A nanobody against human thioredoxin-like protein 4B

The target is human thioredoxin-like protein 4B: MSFLLPKLTSKKEVDQAIKSTAEKVLVLRFGRDEDPVCLQLDDILSKTSSDLSKMAAIYLVDVDQTAVYTQYFDISYIPSTVFFFNGQHMKVDYGSPDHTKFVGSFKTKQDFIDLIEVIYRGAMRGKLIVQSPIDPKNIPKYDLLYQDI

The starting nanobody, numbered sequentially rather than by an antibody scheme, is: EVQLVESGGGVVQPGRSLRLSCAASGFTIDVYIMHWVRQAPGKGLEWIGNIINEFFPKYNPSLKSLVTISRDDSTNTLYLQMNSLRAEDTAIYYCARGRVPKQFGGRPPDFDSWGKGTLVTVSS

This is the structural model for those sequences.
């Protein structure tokens, strides 16, 4: 059954989530609740959040009210998902140049679960970047022109 | 009115450390990305880094090992710690406020307010 995910609607609330989330992977989904791809992603996030609750805290972030953060992470596409651990930005190498965020939705719930486990274990070992466990052909593609690495 | 006042500059010997402060008034820094920029004599502006909250600075890769940016939102103050100073670090150091985008997808100008700067001279 789906779990209702908490929502963040200001820079201050995002700051507080980063500050207060310790010893778990903070998952920030930047997007809009009514967007078709966000609906697809949010279905996966809500169905997995209970099973992942010891490793991750998942928040839906409203891009229309957090433009300072969307500018800071160079978010041009929704949904975009950003990961933190103990206040530090976690990067993931998906086989693409952009390691700072995941763009789009996952193909399966298991892909998301596997990603969180890898991020969690890497972060617990002190890593700031991990390798994605997801089959590269299942990573959504998007235009990377003029984006930072 | 929005004001940014840098302090902590002066003459310092090579190899020493220096901490600069930027006191903000007329606004609260907690909603802004805050930046440090410097200008050496006869050179263009060099971006040092920025910080969006008390936990997440970004740095110019060429300076990453030499500087630490922090902010204290409760005192409305931005800091720049510089270590192992060299003669080439002689510059006027400025803090700047990043413009807040009005909406998602907007591409605002980089900075909307600047301080007057504080001079750091690294010499023996």
């Amino acid at each position: 059954m789906s779990f209702l995910l908490p929502k963040l609607t200001s820079k201050k609330e995002v700051d507080q989530a980063i500050k207060s989330t310790a010893e778990k992977v903070l998952v920030l989904r930047f997007g809009r609740d009514e967007d078709p791809v966000c609906l697809q992603l949010d279905d996966i996030l809500s169905k997995t959040s209970s099973d992942l609750s010891k490793m991750a805290a998942i928040y839906l972030v409203d891009v229309d009210q957090t433009a300072v953060y969307t500018q800071y992470f160079d978010i041009s596409y929704i949904p975009s998902t950003v990961f933190f651990f103990n206040g530090q930005h976690m990067k993931v190498d998906y086989g693409s140049p952009d390691h700072t965020k995941f763009v789009g939705s996952f193909k399966t719930k298991q892909d998301f679960i596997d990603l969180i486990e890898v991020i969690y274990r890497g972060a617990m070992r002190g890593k700031l970047i991990v390798q994605s466990p997801i089959d590269p052909k299942n990573i959504p593609k998007y235009d990377l022109l003029y984006q930072d690495i | 009115e929005v004001q940014l006042v840098e302090s902590g500059g002066g003459v310092v010997q090579p190899g020493r450390s220096l901490r600069l402060s930027c006191a903000a008034s007329g606004f609260t820094i907690d909603v802004y990305i805050m930046h440090w920029v410097r200008q050496a004599p006869g050179k263009g502006l060099e971006w040092i880094g920025n910080i969006i909250n008390e936990f997440f600075p970004k740095y110019n890769p060429s300076l990453k090992s030499l500087v630490t940016i922090s902010r204290d939102d409760s005192t409305n103050t931005l800091y720049l710690q510089m270590n192992s100073l060299r003669a080439e670090d002689t510059a006027i150091y400025y803090c700047a406020r990043g413009r807040v985008p009005k909406q998602f997808g907007g591409r605002p100008p980089d900075f909307d307010s600047w301080g007057k700067g504080t001079l750091v001279t690294v010499s023996s």

Every structure and outcome here comes from computing and comparing models, not from measurement.

Is the variant with binder Pro101 to Asn predicted to bind more strongly or more weakly than the starting design?

Result: Neither, about on par. In the CDR3 loop, proline rests against target Ala67, Val68 and Gln71. Asparagine trades that packing for a backbone hydrogen bond to Gln71. The start remains the working design.

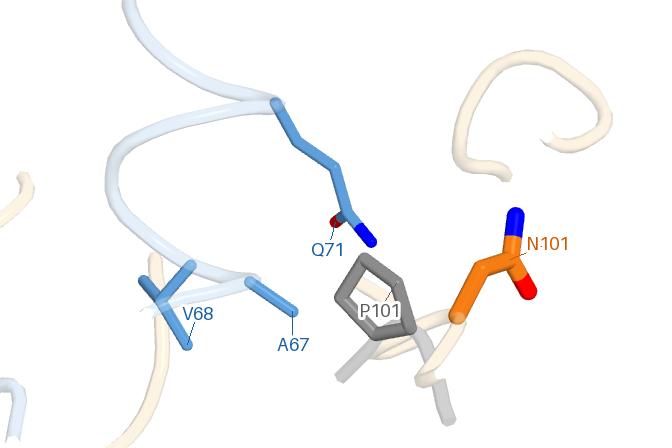
Pro101 to Asn, with the old side chain gray, the new one orange, and target Ala67, Val68 and Gln71 blue. In every panel, a dashed line is a polar contact in that particular model; only those that persist from model to model count as bonds in the text.

Does binder Phe56 to Met raise, lower or preserve predicted binding?

Result: It raises it. Both side chains at this CDR2 position touch target Tyr72 and Phe84, but methionine exchanges Phe73 and His89 for Ile18. Binder Phe55 also settles against target Asp15 and Ile18. A flexible hydrophobic chain may fit this patch more easily than a rigid ring. Met56 is carried forward.

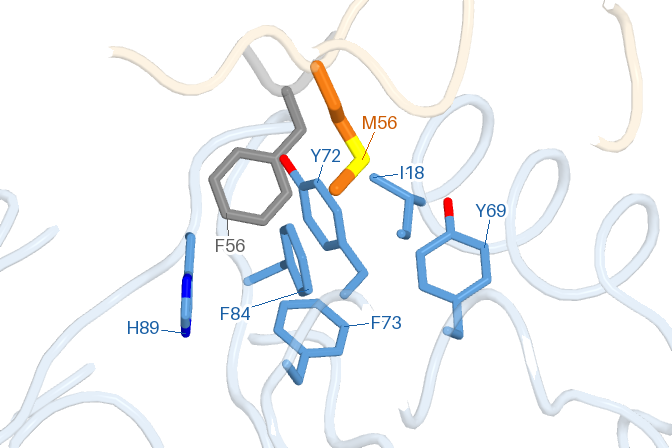
Phe56 to Met among target Ile18, Tyr69, Tyr72, Phe73, Phe84 and His89.

A quick check on binder Tyr32 to Trp: predicted gain, loss or wash?

Result: A wash. This CDR1 tyrosine only grazes target Lys11, and tryptophan finds no lasting partner, so the larger ring seems to have little to offer. Tyr32 stays.

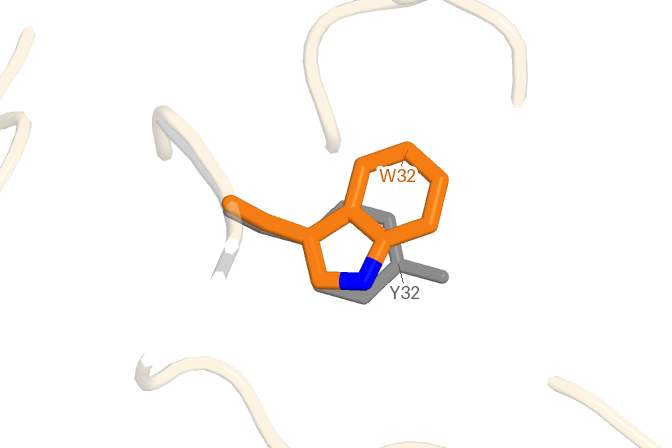
Tyr32 to Trp, with no target residue near enough to draw.

Is the variant with binder Pro109 to His predicted to bind better?

Result: No, comparably. The CDR3 proline's contact with target Gln71 disappears, while binder Arg107 gains a salt bridge to target Asp74, perhaps in compensation. Pro109 stays.

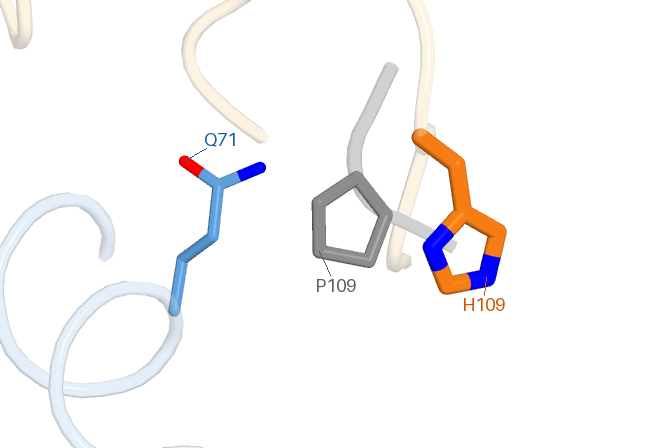
Pro109 to His beside target Gln71.

True or false: binder Arg99 to Leu would boost predicted affinity?

Result: False; it stays level. Either residue bonds to target Gln71 through its backbone, which may explain why the side chain matters little. The working design keeps Arg99.

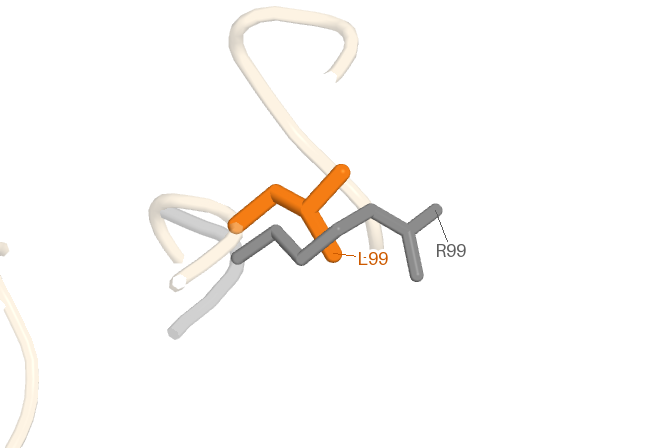
Arg99 to Leu, with no target residue within drawing range.

Is it fair to say that binder Val100 to Trp outperforms the working design in modelled binding?

Result: No, it underperforms. Tryptophan still touches target Val68, but binder Met56 and Lys58 lose hydrogen bonds to target Tyr72, as does binder Arg99 to target Gln71. The bulky ring probably pushes the neighbouring interface out of place. Val100 stays.

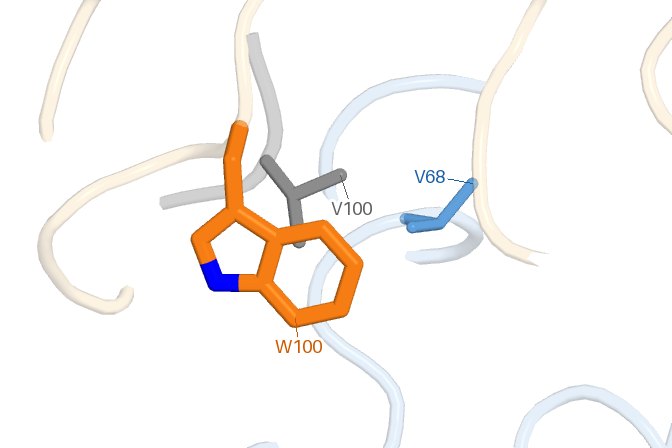
Val100 to Trp next to target Val68.

With binder Gly98 to Glu and Pro101 to Arg together, is predicted binding stronger or weaker?

Result: Slightly stronger. Glutamate hydrogen-bonds to target Gln71, whose amide suits a carboxylate, where glycine had no stable contact. Arginine replaces proline's packing on that same residue with a backbone hydrogen bond. Neither change can be credited alone, and both are kept.

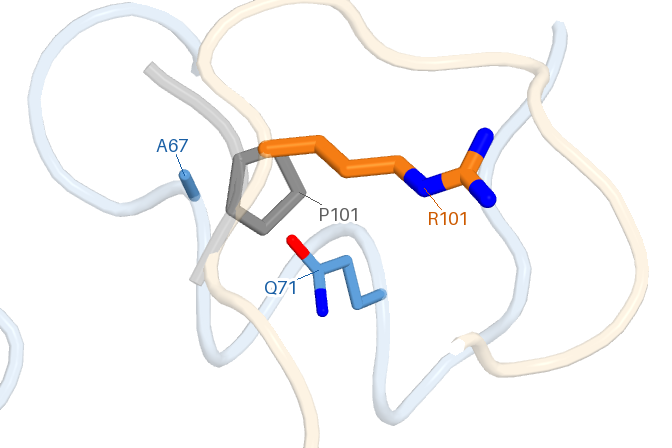
Pro101 to Arg near target Ala67 and Gln71.

Is binder Ile52 to Leu expected to raise, lower or preserve binding?

Result: It preserves it. Both isomers lie against target Val68, Tyr69 and Tyr72 and bond through the backbone to Lys11. Leucine adds packing on Lys11, but binder Val100 loses touch with target Val68, among other shifts. The change is not adopted here.

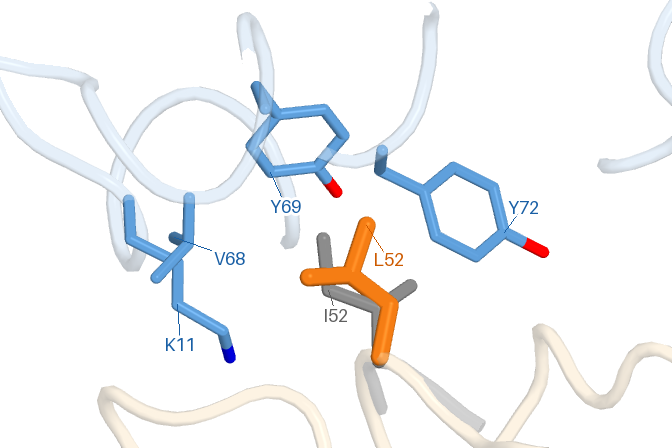
Ile52 to Leu with target Lys11, Val68, Tyr69 and Tyr72.

What is the prediction for binder Ile33 to Glu: gain, loss or wash?

Result: A wash. The charged glutamate keeps isoleucine's contact with target Tyr72 but gives up hydrophobic Val68. Binder Gln103 meanwhile reaches target Ile149, possibly offsetting that. Ile33 stays.

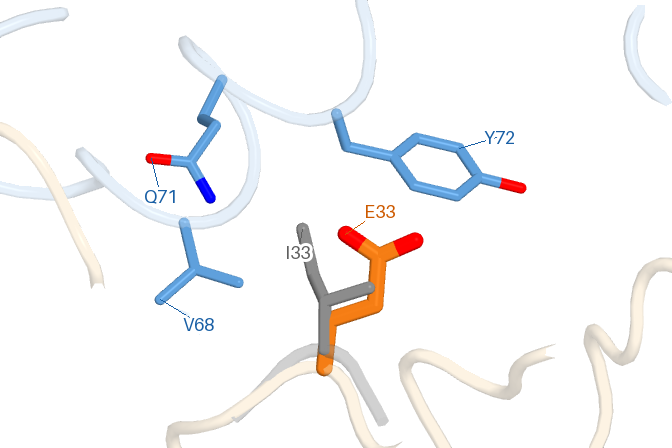
Ile33 to Glu near target Val68, Gln71 and Tyr72.

Is the variant with binder Arg101 to Thr predicted to be the better binder?

Result: No, it is comparable. The backbone bond to target Gln71 survives. Asparagine, arginine and threonine all make it, suggesting that no particular side chain is required. Arg101 remains.

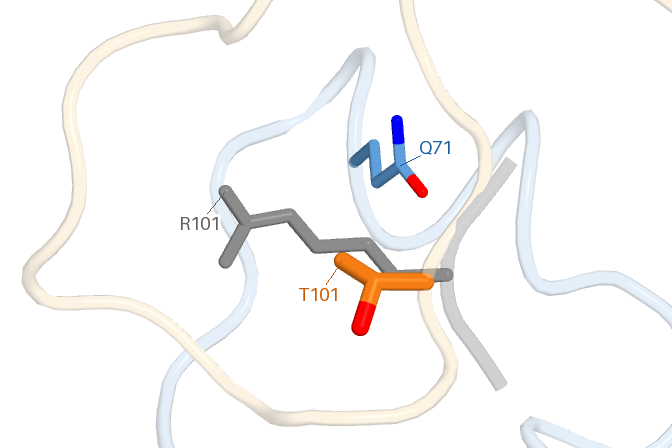
Arg101 to Thr beside target Gln71.

True or false: binder Arg107 to Lys would increase computed affinity?

Result: False; it holds level. Arginine forms salt bridges with target Asp74 and Asp148, whereas lysine packs against and hydrogen-bonds to target Tyr146. The two arrangements appear to be worth about the same, and Arg107 stays.

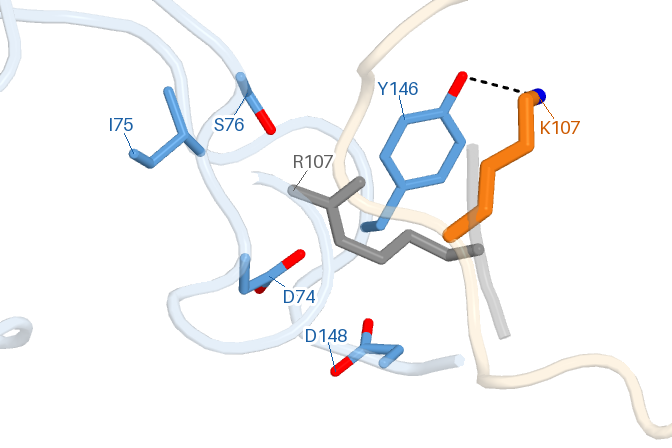
Arg107 to Lys with target Asp74, Ile75, Ser76, Tyr146 and Asp148.

Can we say that binder Ile52 to Leu, Met56 to Leu, Pro57 to Ile and Phe104 to Leu together outperform the working design in predicted binding?

Result: Yes, slightly. Leu52 adds packing on target Lys11. Leu56 leaves target Ile18 and nestles among aromatic Tyr69, Tyr72, Phe73 and Phe84, a natural setting for a hydrophobic chain. Binder Leu56 and Ile57 both gain backbone bonds to target Tyr72; proline had no lasting contact and lacks an amide hydrogen to donate. Binder position 104 shifts from target Ile75, Ser76 and Ile78 to Thr70. The credit belongs to the group, and all four are kept.

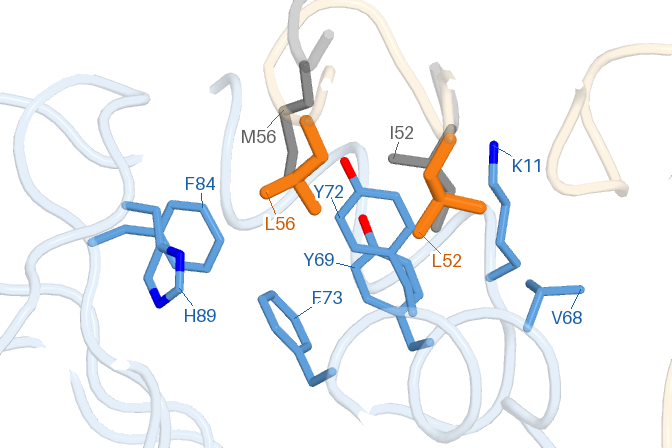
Met56 to Leu and Ile52 to Leu, with target residues including Lys11, Tyr69, Tyr72, Phe73 and Phe84.

Does binder Val31 to Glu make for stronger or weaker predicted binding?

Result: Neither, about on par. Valine only brushes target Val68. Glutamate brushes it and Lys11 without forming a salt bridge, so its charge seems to go unused. Val31 stays.

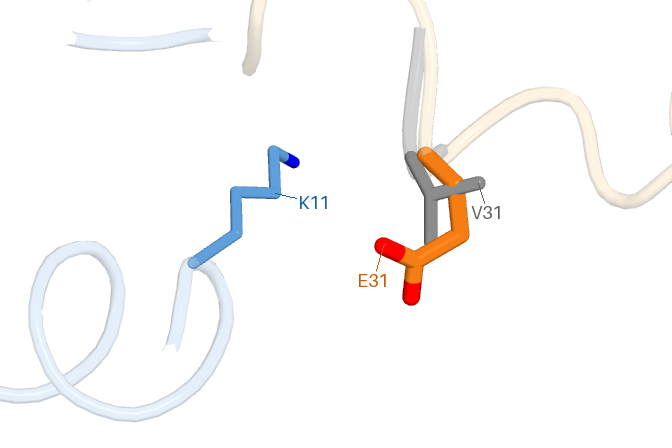
Val31 to Glu near target Lys11.

Does binder Pro108 to Lys raise, lower or preserve modelled binding?

Result: It preserves it. Proline has no regular partner, while lysine and neighbouring binder Gly106 and Arg107 gain backbone bonds to target Gln147. Bonds so near the end of the target chain may add little. Pro108 stays.

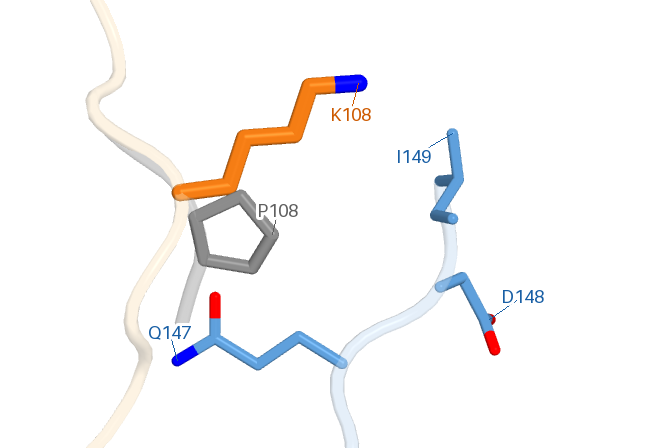
Pro108 to Lys beside target Gln147, Asp148 and Ile149.

And binder Gln103 to Gly: a computed gain, loss or wash?

Result: A slight gain. Glutamine has no persistent contact, glycine only skims target Thr70, and binder Leu104 loses its packing there. The contacts do not explain the gain, though glycine might let CDR3 turn more easily. Gly103 joins the working design.

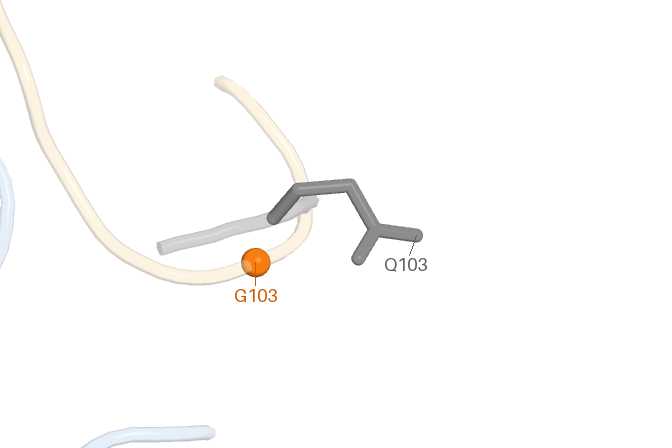
Gln103 to Gly, with no target residue close enough to show.

Is the variant combining binder Leu52 to Ile, Gly103 to Gln, Gly106 to Tyr and Arg107 to Leu predicted to bind better?

Result: No, far worse. Position 52 keeps its contacts, and position 103 loses its light touch on target Thr70. Tyr106 replaces glycine's backbone bond to target Asp74 with packing, and Leu107 abandons arginine's contacts with target Asp74 and Tyr146. Binder Leu56 also loses its bond to target Tyr72. Since the swaps at 52 and 103 mattered little singly, suspicion falls on the greasier pair beside acidic Asp74, though neither is tested alone. None is kept.

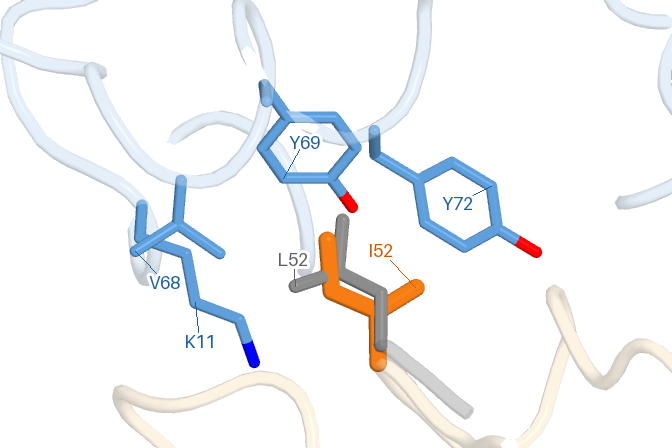
Leu52 to Ile with target Lys11, Val68, Tyr69 and Tyr72.

True or false: binder Asp30 to Gln with Gly103 to Ser would lift predicted affinity?

Result: False; it stays level. Glutamine turns aspartate's like-charge encounter with target Asp15 into a hydrogen bond but forfeits the salt bridge to target Lys11, plausibly an even trade. Serine loses glycine's faint contact with target Thr70. The working design is unchanged.

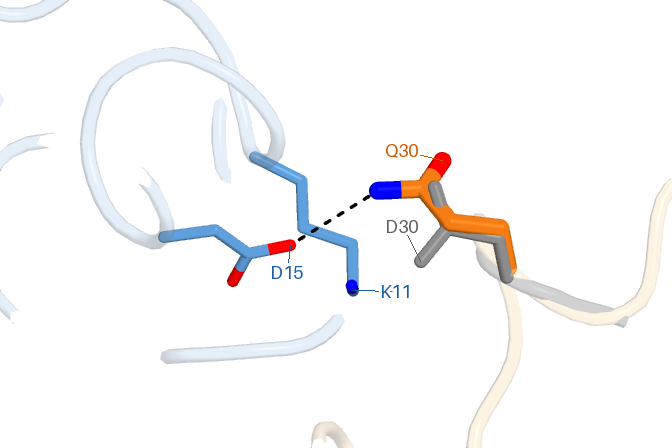
Asp30 to Gln near target Lys11 and Asp15.

Is it fair to expect binder Asn50 to Met, Asn53 to Tyr, Gly105 to Tyr and Gly106 to Leu together to outperform the working design?

Result: No, the variant is predicted to underperform. Met50 and Tyr53 offer only packing where the asparagines hydrogen-bonded to target Tyr72, Asp15 and Tyr69. Tyr105 keeps the backbone pairing with target Ile75 and adds contacts around it, but Leu106 loses the bond to target Asp74. Added bulk seems not to repay the lost hydrogen bonds, although no single change can be blamed. All are dropped.

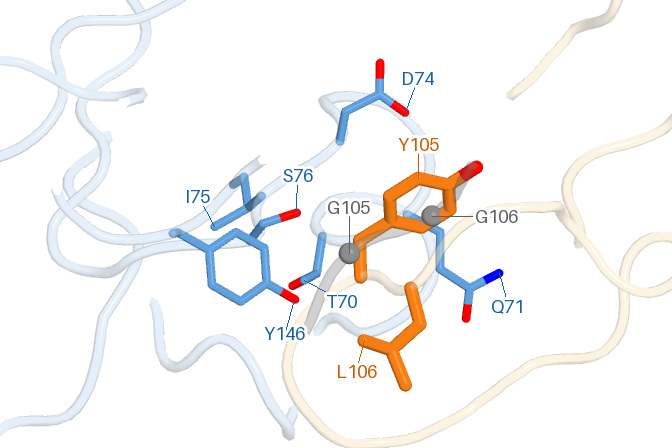
Gly105 to Tyr and Gly106 to Leu, with target residues including Gln71, Asp74, Ile75, Ser76 and Tyr146.

The best design overall carries Ile52 to Leu, Phe56 to Leu, Pro57 to Ile, Gly98 to Glu, Pro101 to Arg, Gln103 to Gly and Phe104 to Leu. It is predicted to bind far better than the start, and its interface is modelled with confidence.

Its sequence is: EVQLVESGGGVVQPGRSLRLSCAASGFTIDVYIMHWVRQAPGKGLEWIGNILNEFLIKYNPSLKSLVTISRDDSTNTLYLQMNSLRAEDTAIYYCARERVRKGLGGRPPDFDSWGKGTLVTVSS

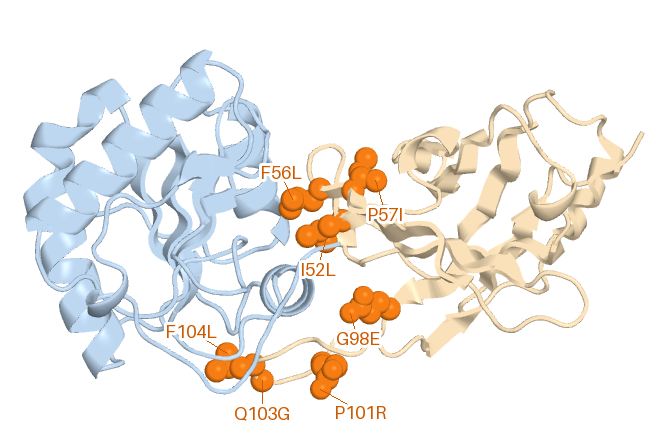
The final complex, with the target pale blue, the binder pale orange, and side chains that differ from the start as orange spheres.

What, then, does this target want? In CDR2, the predictions favor aliphatic side chains at binder 52 and 56 against the patch formed by target Val68, Tyr69, Tyr72, Phe73 and Phe84, with methionine or leucine at 56 in preference to phenylalanine. Binder Phe55 covers target Ile18 nearby. Hydrogen bonds surround this core: binder Asn50, Lys58 and the backbones of 56 and 57 hold target Tyr72, while binder Asn53 reaches target Asp15 and Tyr69.

In CDR3, the favored design meets target Gln71 with binder Glu98 and the backbones of 99 and 101, where the side chains can vary. It keeps a compact valine at 100, a hydrophobic residue at 104, glycines at 103, 105 and 106, and a basic residue at 107.

The predictions argue against tryptophan at binder 100 and, less certainly because those changes came in groups, against exchanging the hydrogen-bonding asparagines, Gly106 or Arg107 for bulky or greasy residues. A new contact at the rim is not in itself a reason to expect tighter binding.